Side-chain requirements of a minibinder against tRNA/tmRNA (uracil-C(5))-methyltransferase

The site considered here on tRNA/tmRNA (uracil-C(5))-methyltransferase poses a problem of mixed chemistry. Its strands and loops place aromatic rings among lysines, arginines and exposed backbone groups, so a binder must cover nonpolar surface while leaving polar atoms with a partner or with access to water. All structures and outcomes described here are computed, and none rests on a binding measurement.

Target sequence: MTTKLGQANPANYQQQLDDKEKATKEQFSDFWQGDIEVHPSPPSHYRMRAEFKMWQQGAEAFYAMYQPGEYKKPVTLEWEFSVGAEKIVELMPKLLEIVNASELLRKRLFQVEFLTTTTGESVTTLIYHKPLTEEWQAEANALASSLNTHIIGRSKKQKIVLTQDYVEETLTISGTPFTYKQIESGFTQPNAAVCQKMLQWAVDATANLGGDLVELYCGNGNFTLPLSKNFDKVLATEVSKTSVKAAEYNIEKNGCKNITIARMSSEEFTEALNGVREFRRLKDIELDSYNFSTVFVDPPRAGLDEDTEALISRFDNIIYISCNPDTLANNLANLCKTHKVERFALFDQFPYTDHRECGVILTKK

Starting binder sequence: MREMTIADYKELIELLDNKIDILERIEAAENDGSLDEEEKEEKLNKLFQELYMHENLIREFLKQFFPGVQ

Predicted structure:
């Protein structure tokens, strides 16, 4: 029997969600004894981004995926990728038909990547083990028009953008639409429905805190923009130059006037708060003018290091979004020495996997 | 079964150069001190997948000229 990668199982959705809630409640029982606020996903068509290896045999290409932890014997998809957004599901068979009808488009095609939005705009990236020629570009332009998708071609140290390399997502939080530019090469929240729930939860949780917000690891401003509606001023830090540029674009696009982005690490920010160093990146920012009541963090899977835990423990309110319950639990062991958990949420970002996304509100004892 | 042309030899060279590039990236990932164990394992797994896929491309190419190739 074949395991069907990327196939949704709506009949089992509630059971797998209940299992995640139970596991989360047990794992965090030392820190939180109340109810877990559970935020479900759509059981199908929830993934806004997908990538497929292109297995070739004879003169034919097939979409393929690997089982977790495998690097041999990819599984060719002979079924609908029903966890993918409807635009991705629509594009997949149409793209494959055209690719298999054109040796130029098929030959040495290694990988296909899809990015879409709730608005139906999409970017399709074709990745090759060959140079991409003007002849290829002509056929790829026709492909883009035929399928109504933006096309990017990539190969070794080559990127060809035929129309555009981004899509724009719009999410509505408390009645306000926020538009995000999502660049093909950048991080995007993979489940837009759950992303909207996480943003709404964060906005609801901070509605009455007042004061100023500092956000660490702001990315493209995903949380920054809607959170800014609840605070007098927002200072957001981010180390990635690409992410800072994306965040600044999104801030201007949405008319947010109370957000300042500083390209710096949490260590540099701590030094600036303590007056240990002067930073040129802060020359136009009056740090002393801020009355920070709240810190927001959404760290990578490694969680927070000890120095960052110490930094955020200086604030009355902590909002922690975590993609890794194990590192969250490790951080809570230290943070709960000075703070208590007030709310605990579970967001089902990747149904039918072991993934658990958690949101925690902490307040100073 | 056909004999390889000059263009076929140039394509084989490109395929082998691509394989060498993948192998060099594997070595670089193995020696990257900035990666923790989980990051390294994930990166290496993706590179091994790429290597496996590329070896299939070489095999399919060679089958055009040498039908017993496995």
């Amino acid at each position: 029997m074949t395991t069907k990668l990327g196939q949704a199982n709506p009949a089992n959705y509630q059971q797998q969600l209940d299992d995640k809630e139970k596991a989360t409640k047990e794992q965090f029982s030392d820190f939180w004894q109340g109810d877990i606020e559970v935020h479900p996903s759509p059981p199908s068509h929830y993934r806004m981004r997908a990538e497929f290896k292109m297995w070739q045999q004879g003169a034919e290409a097939f979409y393929a995926m690997y089982q977790p932890g495998e690097y041999k014997k990819p599984v060719t998809l002979e079924w609908e990728f029903s966890v993918g957004a409807e635009k991705i599901v629509e594009l997949m068979p149409k793209l494959l038909e055209i690719v298999n009808a054109s040796e130029l488009l098929r030959k040495r095609l290694f990988q296909v990547e899809f990015l879409t939005t709730t608005t139906g705009e999409s970017v399709t990236t074709l990745i090759y083990h060959k140079p991409l020629t003007e002849e290829w570009q002509a056929e790829a332009n026709a492909l883009a028009s035929s399928l109504n998708t933006h096309i990017i071609g990539r190969s070794k140290k080559q990127k060809i953008v035929l129309t555009q390399d981004y899509v724009e997502e719009t999410l509505t939080i408390s009645g306000t639409p926020f538009t995000y530019k999502q660049i093909e090469s950048g991080f995007t929240q993979p489940n837009a429905a759950v992303c909207q729930k996480m943003l709404q939860w964060a906005v609801d949780a901070t509605a009455n805190l007042g004061g100023d917000l500092v956000e660490l690891y702001c990315g493209n401003g995903n949380f920054t923009l809607p959170l800014s509606k609840n605070f007098d001023k927002v200072l957001a830090t981010e180390v990635s130059k690409t992410s800072v540029k994306a965040a600044e674009y999104n801030i201007e696009k949405n008319g947010c006037k109370n957000i300042t982005i500083a390209r710096m690490s949490s260590e540099e920010f701590t030094e600036a708060l303590n007056g240990v160093r002067e930073f040129r990146r802060l020359k136009d920012i009056e740090l002393d003018s801020y009355n920070f009541s709240t810190v927001f963090v959404d760290p990578p899977r490694a969680g927070l290091d000890e120095d960052t835990e110490a930094l955020i423990s200086r604030f009355d309110n902590i909002i922690y979004i975590s993609c890794n319950p194990d590192t969250l639990a490790n951080n809570l062991a230290n943070l709960c020495k000075t703070h208590k958990v007030e709310r605990f949420a579970l967001f089902d970002q990747f149904p039918y996997t072991d993934h658990r996304e958690c949101g925690v509100i902490l307040t100073k004892k | 079964m056909r004999e390889m042309t000059i263009a076929d030899y140039k394509e084989l060279i490109e395929l082998l150069d691509n394989k060498i590039d993948i192998l060099e990236r594997i070595e670089a990932a193995e020696n990257d001190g900035s990666l923790d164990e989980e990051e390294k394992e994930e990166k290496l797994n993706k590179l091994f997948q790429e290597l496996y896929m590329h070896e299939n491309l070489i095999r399919e190419f060679l089958k055009q000229f040498f039908p017993g190739v496995q």

The 70-residue binder meets the target with two helices. Helix 1 faces target Lys107, Arg108, His129 and Lys156, while helix 2 runs past target Trp55, Phe110 and the loop from Tyr66 to Pro74. Each round makes one mutation in the baseline, meaning the best design up to that point.

(1) Gln49→Asn, in helix 2, scores far below the starting design, which remains the baseline. The glutamine rests against target Tyr66 and Tyr71 and hydrogen-bonds to the backbone of target Glu70, while its own backbone bonds to Tyr66. With asparagine, the calculation cannot place the binder reliably. The amide is retained on a chain one methylene shorter, which suggests that reach matters here.

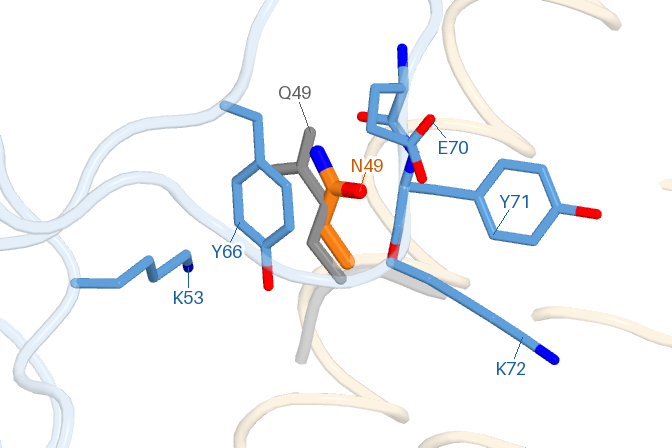
Gln49→Asn near target Tyr66, Glu70 and Tyr71, with the old side chain in gray, the new one in orange and target residues in blue. The close-ups each come from a single predicted structure, whose polar contacts are dashed; only those that persist from model to model count as bonds in the text.

(2) Asn45→Ile, in helix 2, is predicted to bind better and is carried forward. The asparagine only grazes target Gly69, Glu70 and Tyr71, whereas isoleucine settles against Gly69. Glycine leaves its backbone accessible, and a branched hydrocarbon may cover it better than an amide does. New packing also appears elsewhere, with binder Glu11, Met53 and Leu57 meeting target Arg108, Pro74 and His129, respectively, so the benefit may extend beyond the mutated site.

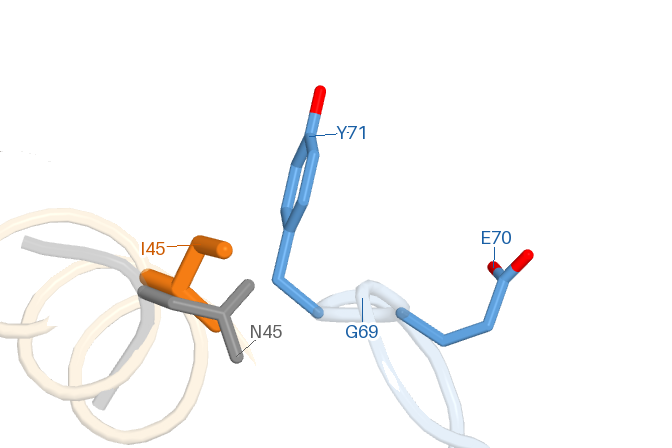
Asn45→Ile beside target Gly69, Glu70 and Tyr71.

(3) The calculation strongly disfavors Leu57→Ala, in helix 2, and the baseline stands. Leucine lies against target Gln56, Arg108 and His129, linking segments that are far apart in sequence. The alanine variant has no well-defined binding mode, probably because a methyl group is too small to span these residues.

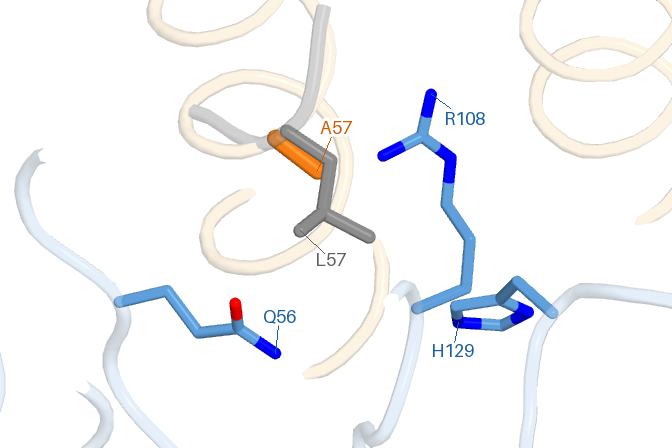
Leu57→Ala with target Gln56, Arg108 and His129.

(4) Glu60→Lys, in helix 2, is predicted to destabilize the complex severely and is discarded. The binder glutamate contacts target Gln57 and hydrogen-bonds to the backbone of target Gly58. A carboxylate can accept a bond from a backbone NH, which a lysine ammonium group cannot do. This difference or the charge reversal may be responsible, but the variant's placement is too uncertain to tell.

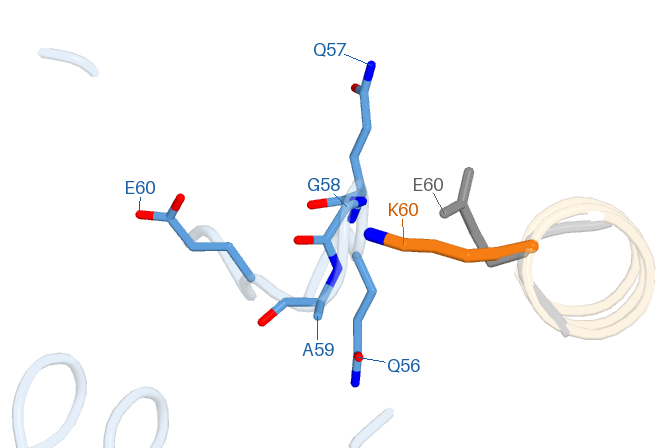
Binder Glu60→Lys, with the variant laid onto the earlier design's pose, near target Gln57 and Gly58.

(5) Gln49→Lys scores about level with the baseline, so glutamine stays. Lysine keeps the packing against target Tyr66 and Tyr71, gives up the bond to the backbone of target Glu70, and bonds to Tyr66 through its own backbone. Together with round 1, this suggests that a chain long enough to lie along the rings matters more than the amide at its tip.

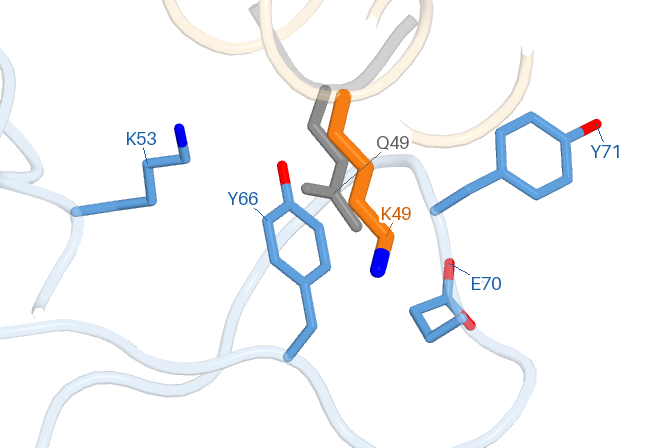
Gln49→Lys with target Tyr66, Glu70 and Tyr71.

(6) In helix 1, Glu11→Asp is expected to hurt binding and is not kept. Glutamate forms salt bridges with target Lys107 and Arg108, but aspartate engages only Arg108. The bridge from binder Glu14 to that arginine also disappears. Since the charge is unchanged, the shorter side chain is the likely reason that this network thins.

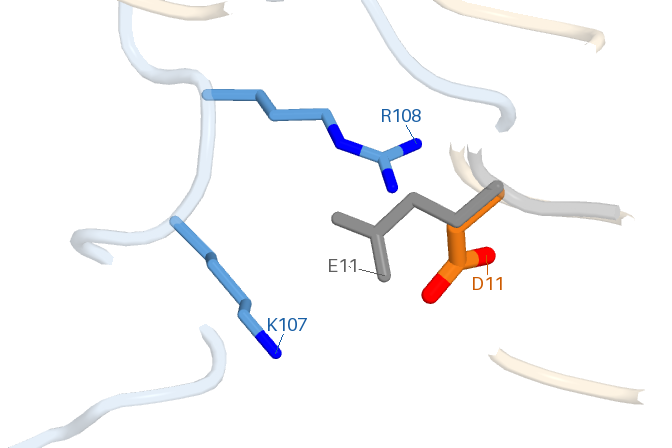
Glu11→Asp facing target Lys107 and Arg108.

(7) Phe48→Tyr, in helix 2, scores above the baseline and replaces it. Either ring lies against target Tyr71, and the added hydroxyl makes no identified hydrogen bond to the target. Elsewhere, binder Glu11 stops packing against target Arg108, and binder Leu57 loses touch with target His129. These contacts do not explain the gain.

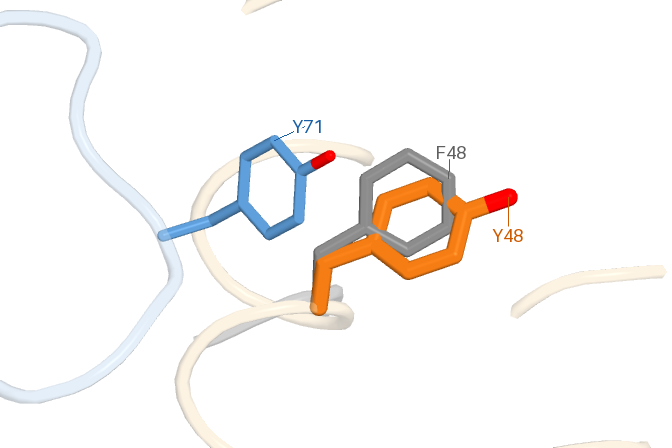
Phe48→Tyr next to target Tyr71.

(8) Glu42→Tyr, in helix 2, leaves predicted binding essentially unchanged and is not adopted. Neither residue holds a persistent contact with the target in this comparison, which may be why so large a change in chemistry is tolerated.

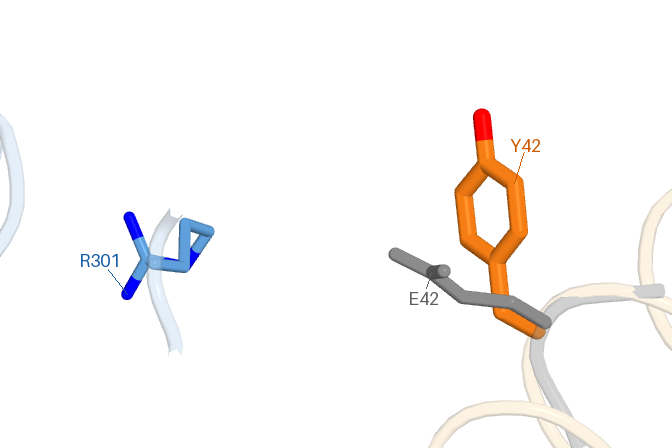
Glu42→Tyr shown with target Arg301.

(9) With Leu57→Lys the design is predicted to bind far worse, and leucine is retained. The baseline leucine rests on target Gln56, whereas the variant docks differently, with its lysine against target Tyr71. A plausible reading is that the original location, close to target Arg108, accommodates a partly buried positive charge poorly.

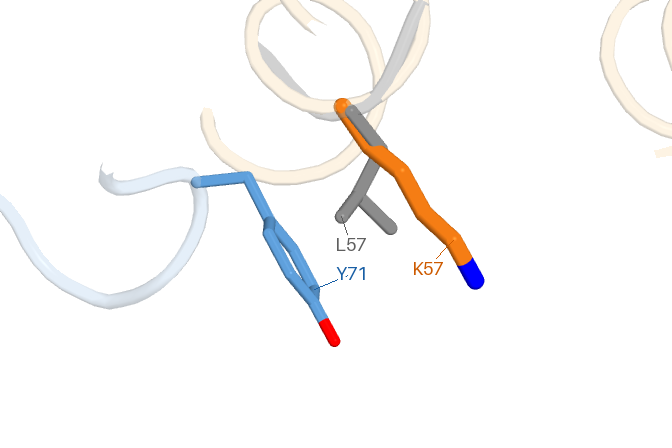
Leu57→Lys, with the old binder laid onto the new pose, near target Tyr71.

(10) Leu57→Phe is predicted to stabilize the complex and enters the baseline. The ring keeps leucine's contact with target Gln56 and also reaches target Arg108, Phe110 and His129, although binder Asp21 loses its salt bridge to target Lys156. Given the results for alanine and lysine, the position appears to need uncharged bulk, with a broad aromatic face filling the space better than leucine.

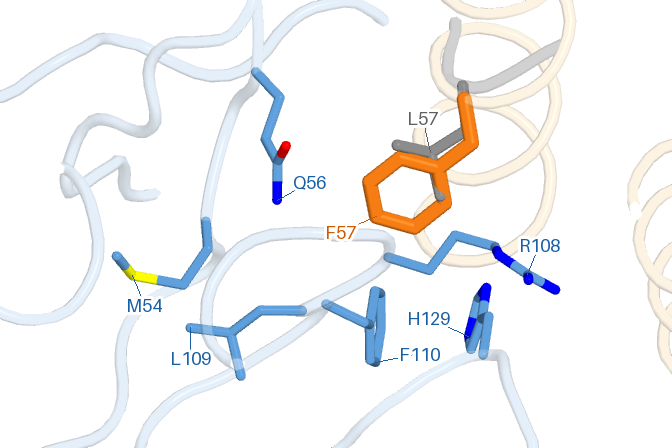
Leu57→Phe among target Gln56, Arg108, Phe110 and His129.

(11) Leu15→Phe, in helix 1, is disfavored by the calculation and is dropped. Both side chains lean on target Arg108, so the ring finds no new partner. Binder Asp21 regains its bridge to target Lys156, while binder Met53 loses contact with target Met54. The extra bulk may disturb how the helices sit against the target.

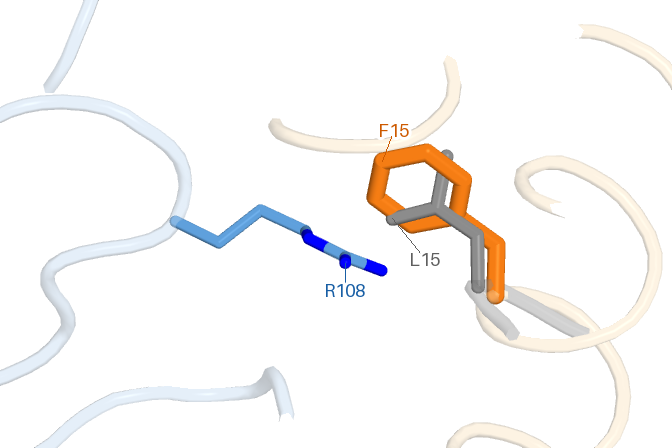
Leu15→Phe alongside target Arg108.

(12) Leu15→Gln is neutral in the calculation, and the baseline keeps leucine. Glutamine preserves the contact with target Arg108, the bridge from binder Asp21 to target Lys156 returns, and binder Phe57 additionally touches target Leu109. Position 15 thus seems to tolerate polarity more readily than a large, rigid ring.

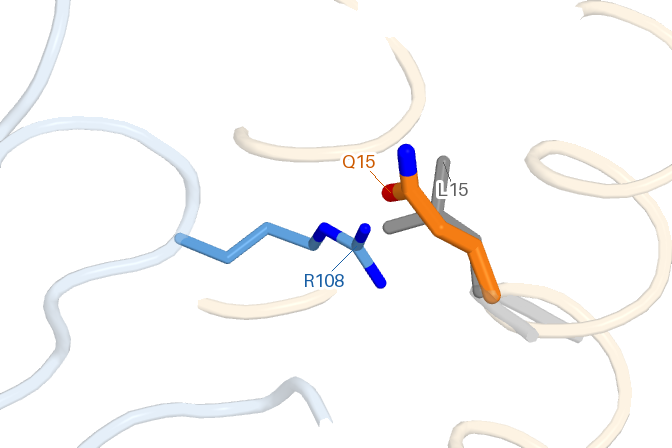
Leu15→Gln alongside target Arg108.

(13) Tyr52→Glu, in helix 2, is expected neither to help nor to hurt, so tyrosine remains. The ring lies against target Trp55, Lys72 and Lys73. Glutamate leaves Trp55, packs with target Tyr66 and Lys72, and hydrogen-bonds to Tyr66 and the Lys73 backbone. Binder Met53 meanwhile trades target Pro74 for Tyr66. The new polar bonds may offset the lost aromatic packing.

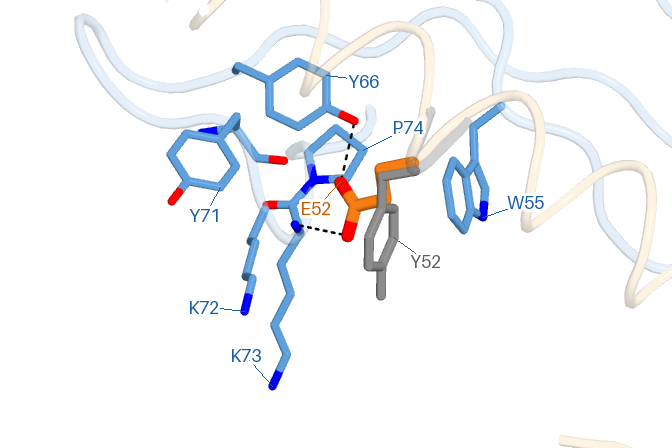
Tyr52→Glu with target Trp55, Tyr66, Lys72 and Lys73.

(14) The calculation favors Asn18→Phe, in helix 1, and this variant becomes the baseline. Asparagine hydrogen-bonds to the backbone of target His129. Phenylalanine forfeits that bond but spreads over target His129, Lys130, Pro131 and Lys156, and binder Asp17 gains a salt bridge to Lys156. Proline and the methylene chains of lysines offer considerable nonpolar surface, and covering it probably outweighs the lost bond.

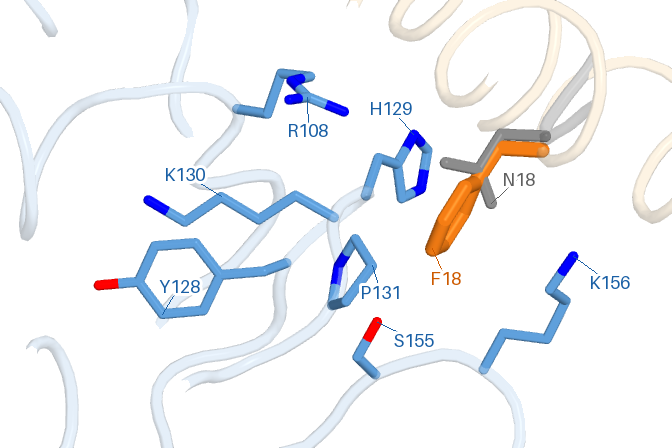
Asn18→Phe among target His129, Lys130, Pro131 and Lys156.

(15) Asp17→Ala, in helix 1, scores much the same as the baseline and is not carried forward. The salt bridge to target Lys156 vanishes, leaving alanine in only marginal contact with that residue. The ion pair apparently contributes little on balance, as is common when water competes for both charges.

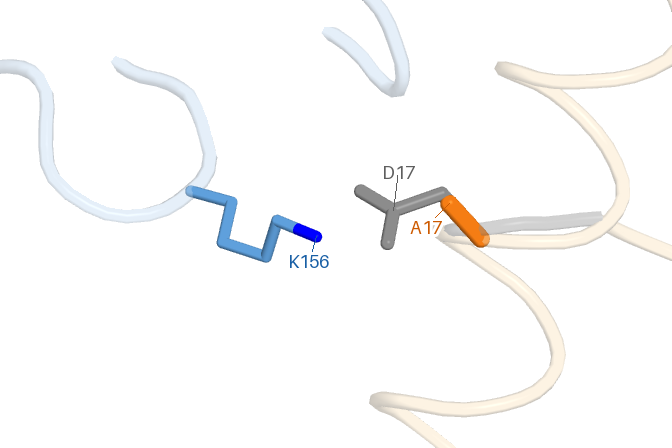
Asp17→Ala near target Lys156.

(16) The Tyr52→His variant is predicted to bind about as well as the baseline, which is unchanged. Like tyrosine, histidine contacts target Trp55 and Lys72. It packs with target Pro74 instead of Lys73 and hydrogen-bonds to target Tyr66 and the Lys72 backbone. Binder Ile45 regains contact with target Gly69, and binder Met53 again exchanges target Pro74 for Tyr66. As in round 13, this loop seems to accept different mixtures of packing and hydrogen bonding.

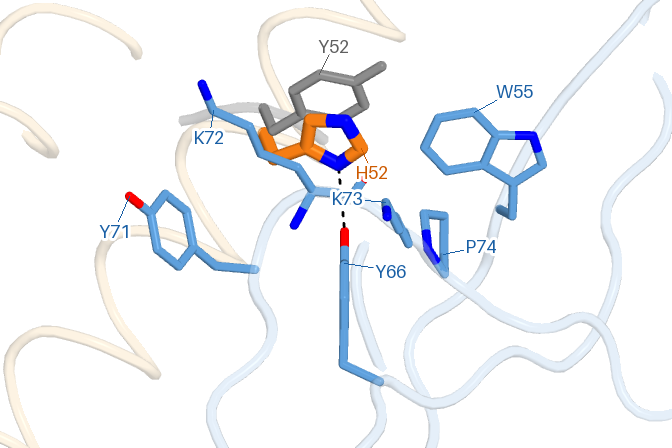
Tyr52→His with target Trp55, Tyr66, Lys72 and Pro74.

(17) Asn56→His, in helix 2, has no appreciable effect on the predicted stability of the complex, and asparagine is kept. Both residues sit against target Trp55 and hydrogen-bond to the backbone of target Gln56. The imidazole, planar and polar like the amide, appears to serve the same role.

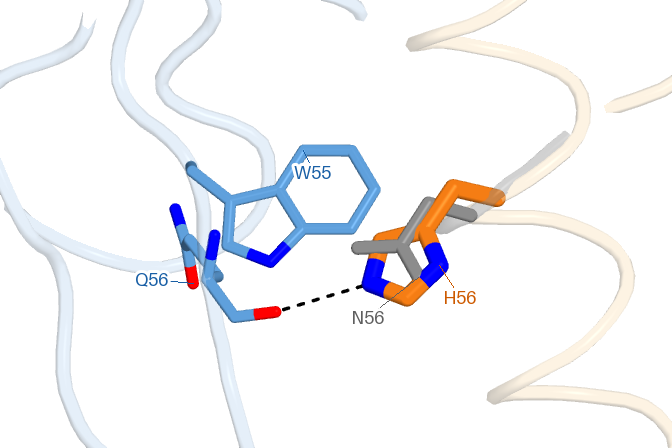
Binder Asn56→His beside target Trp55 and Gln56.

The best design overall is that of round 14, which carries Asn18→Phe/Asn45→Ile/Phe48→Tyr/Leu57→Phe. It scores far above the starting design, and its interface is predicted with confidence.

Final binder sequence: MREMTIADYKELIELLDFKIDILERIEAAENDGSLDEEEKEEKLIKLYQELYMHENFIREFLKQFFPGVQ

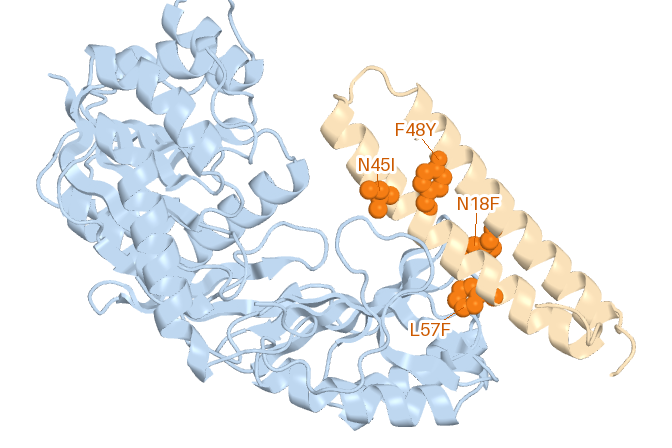
The final complex, with the target in pale blue, the binder in pale orange and the side chains that differ from the start as orange spheres.

Against this target, the predictions favor aromatic coverage of the surface around target His129. Phenylalanine supplies it at binder position 57, reaching target Gln56, Arg108 and Phe110, and at position 18, reaching target Lys130, Pro131 and Lys156. Binder Glu50 and His54 also meet His129, and binder Met53 spans target Trp55 and Phe110, although no mutation tests these residues. Along the target loop bearing Tyr66 and Tyr71, the calculation prefers a long side chain at binder position 49, either glutamine or lysine. It also prefers tyrosine at 48 and isoleucine at 45, for less certain reasons, since Ile45 holds no steady contact in the final model. Glutamate is favored at position 11, facing target Lys107, and at position 60, facing the backbone of target Gly58.

The changes to avoid, according to the predictions, are shorter side chains at binder positions 11, 49 and 57, lysine at 57 or 60, and phenylalanine at 15. Positions 17, 42, 52 and 56 tolerate the substitutions examined, and position 15 accepts glutamine, so these are the places where a design is expected to have the most freedom.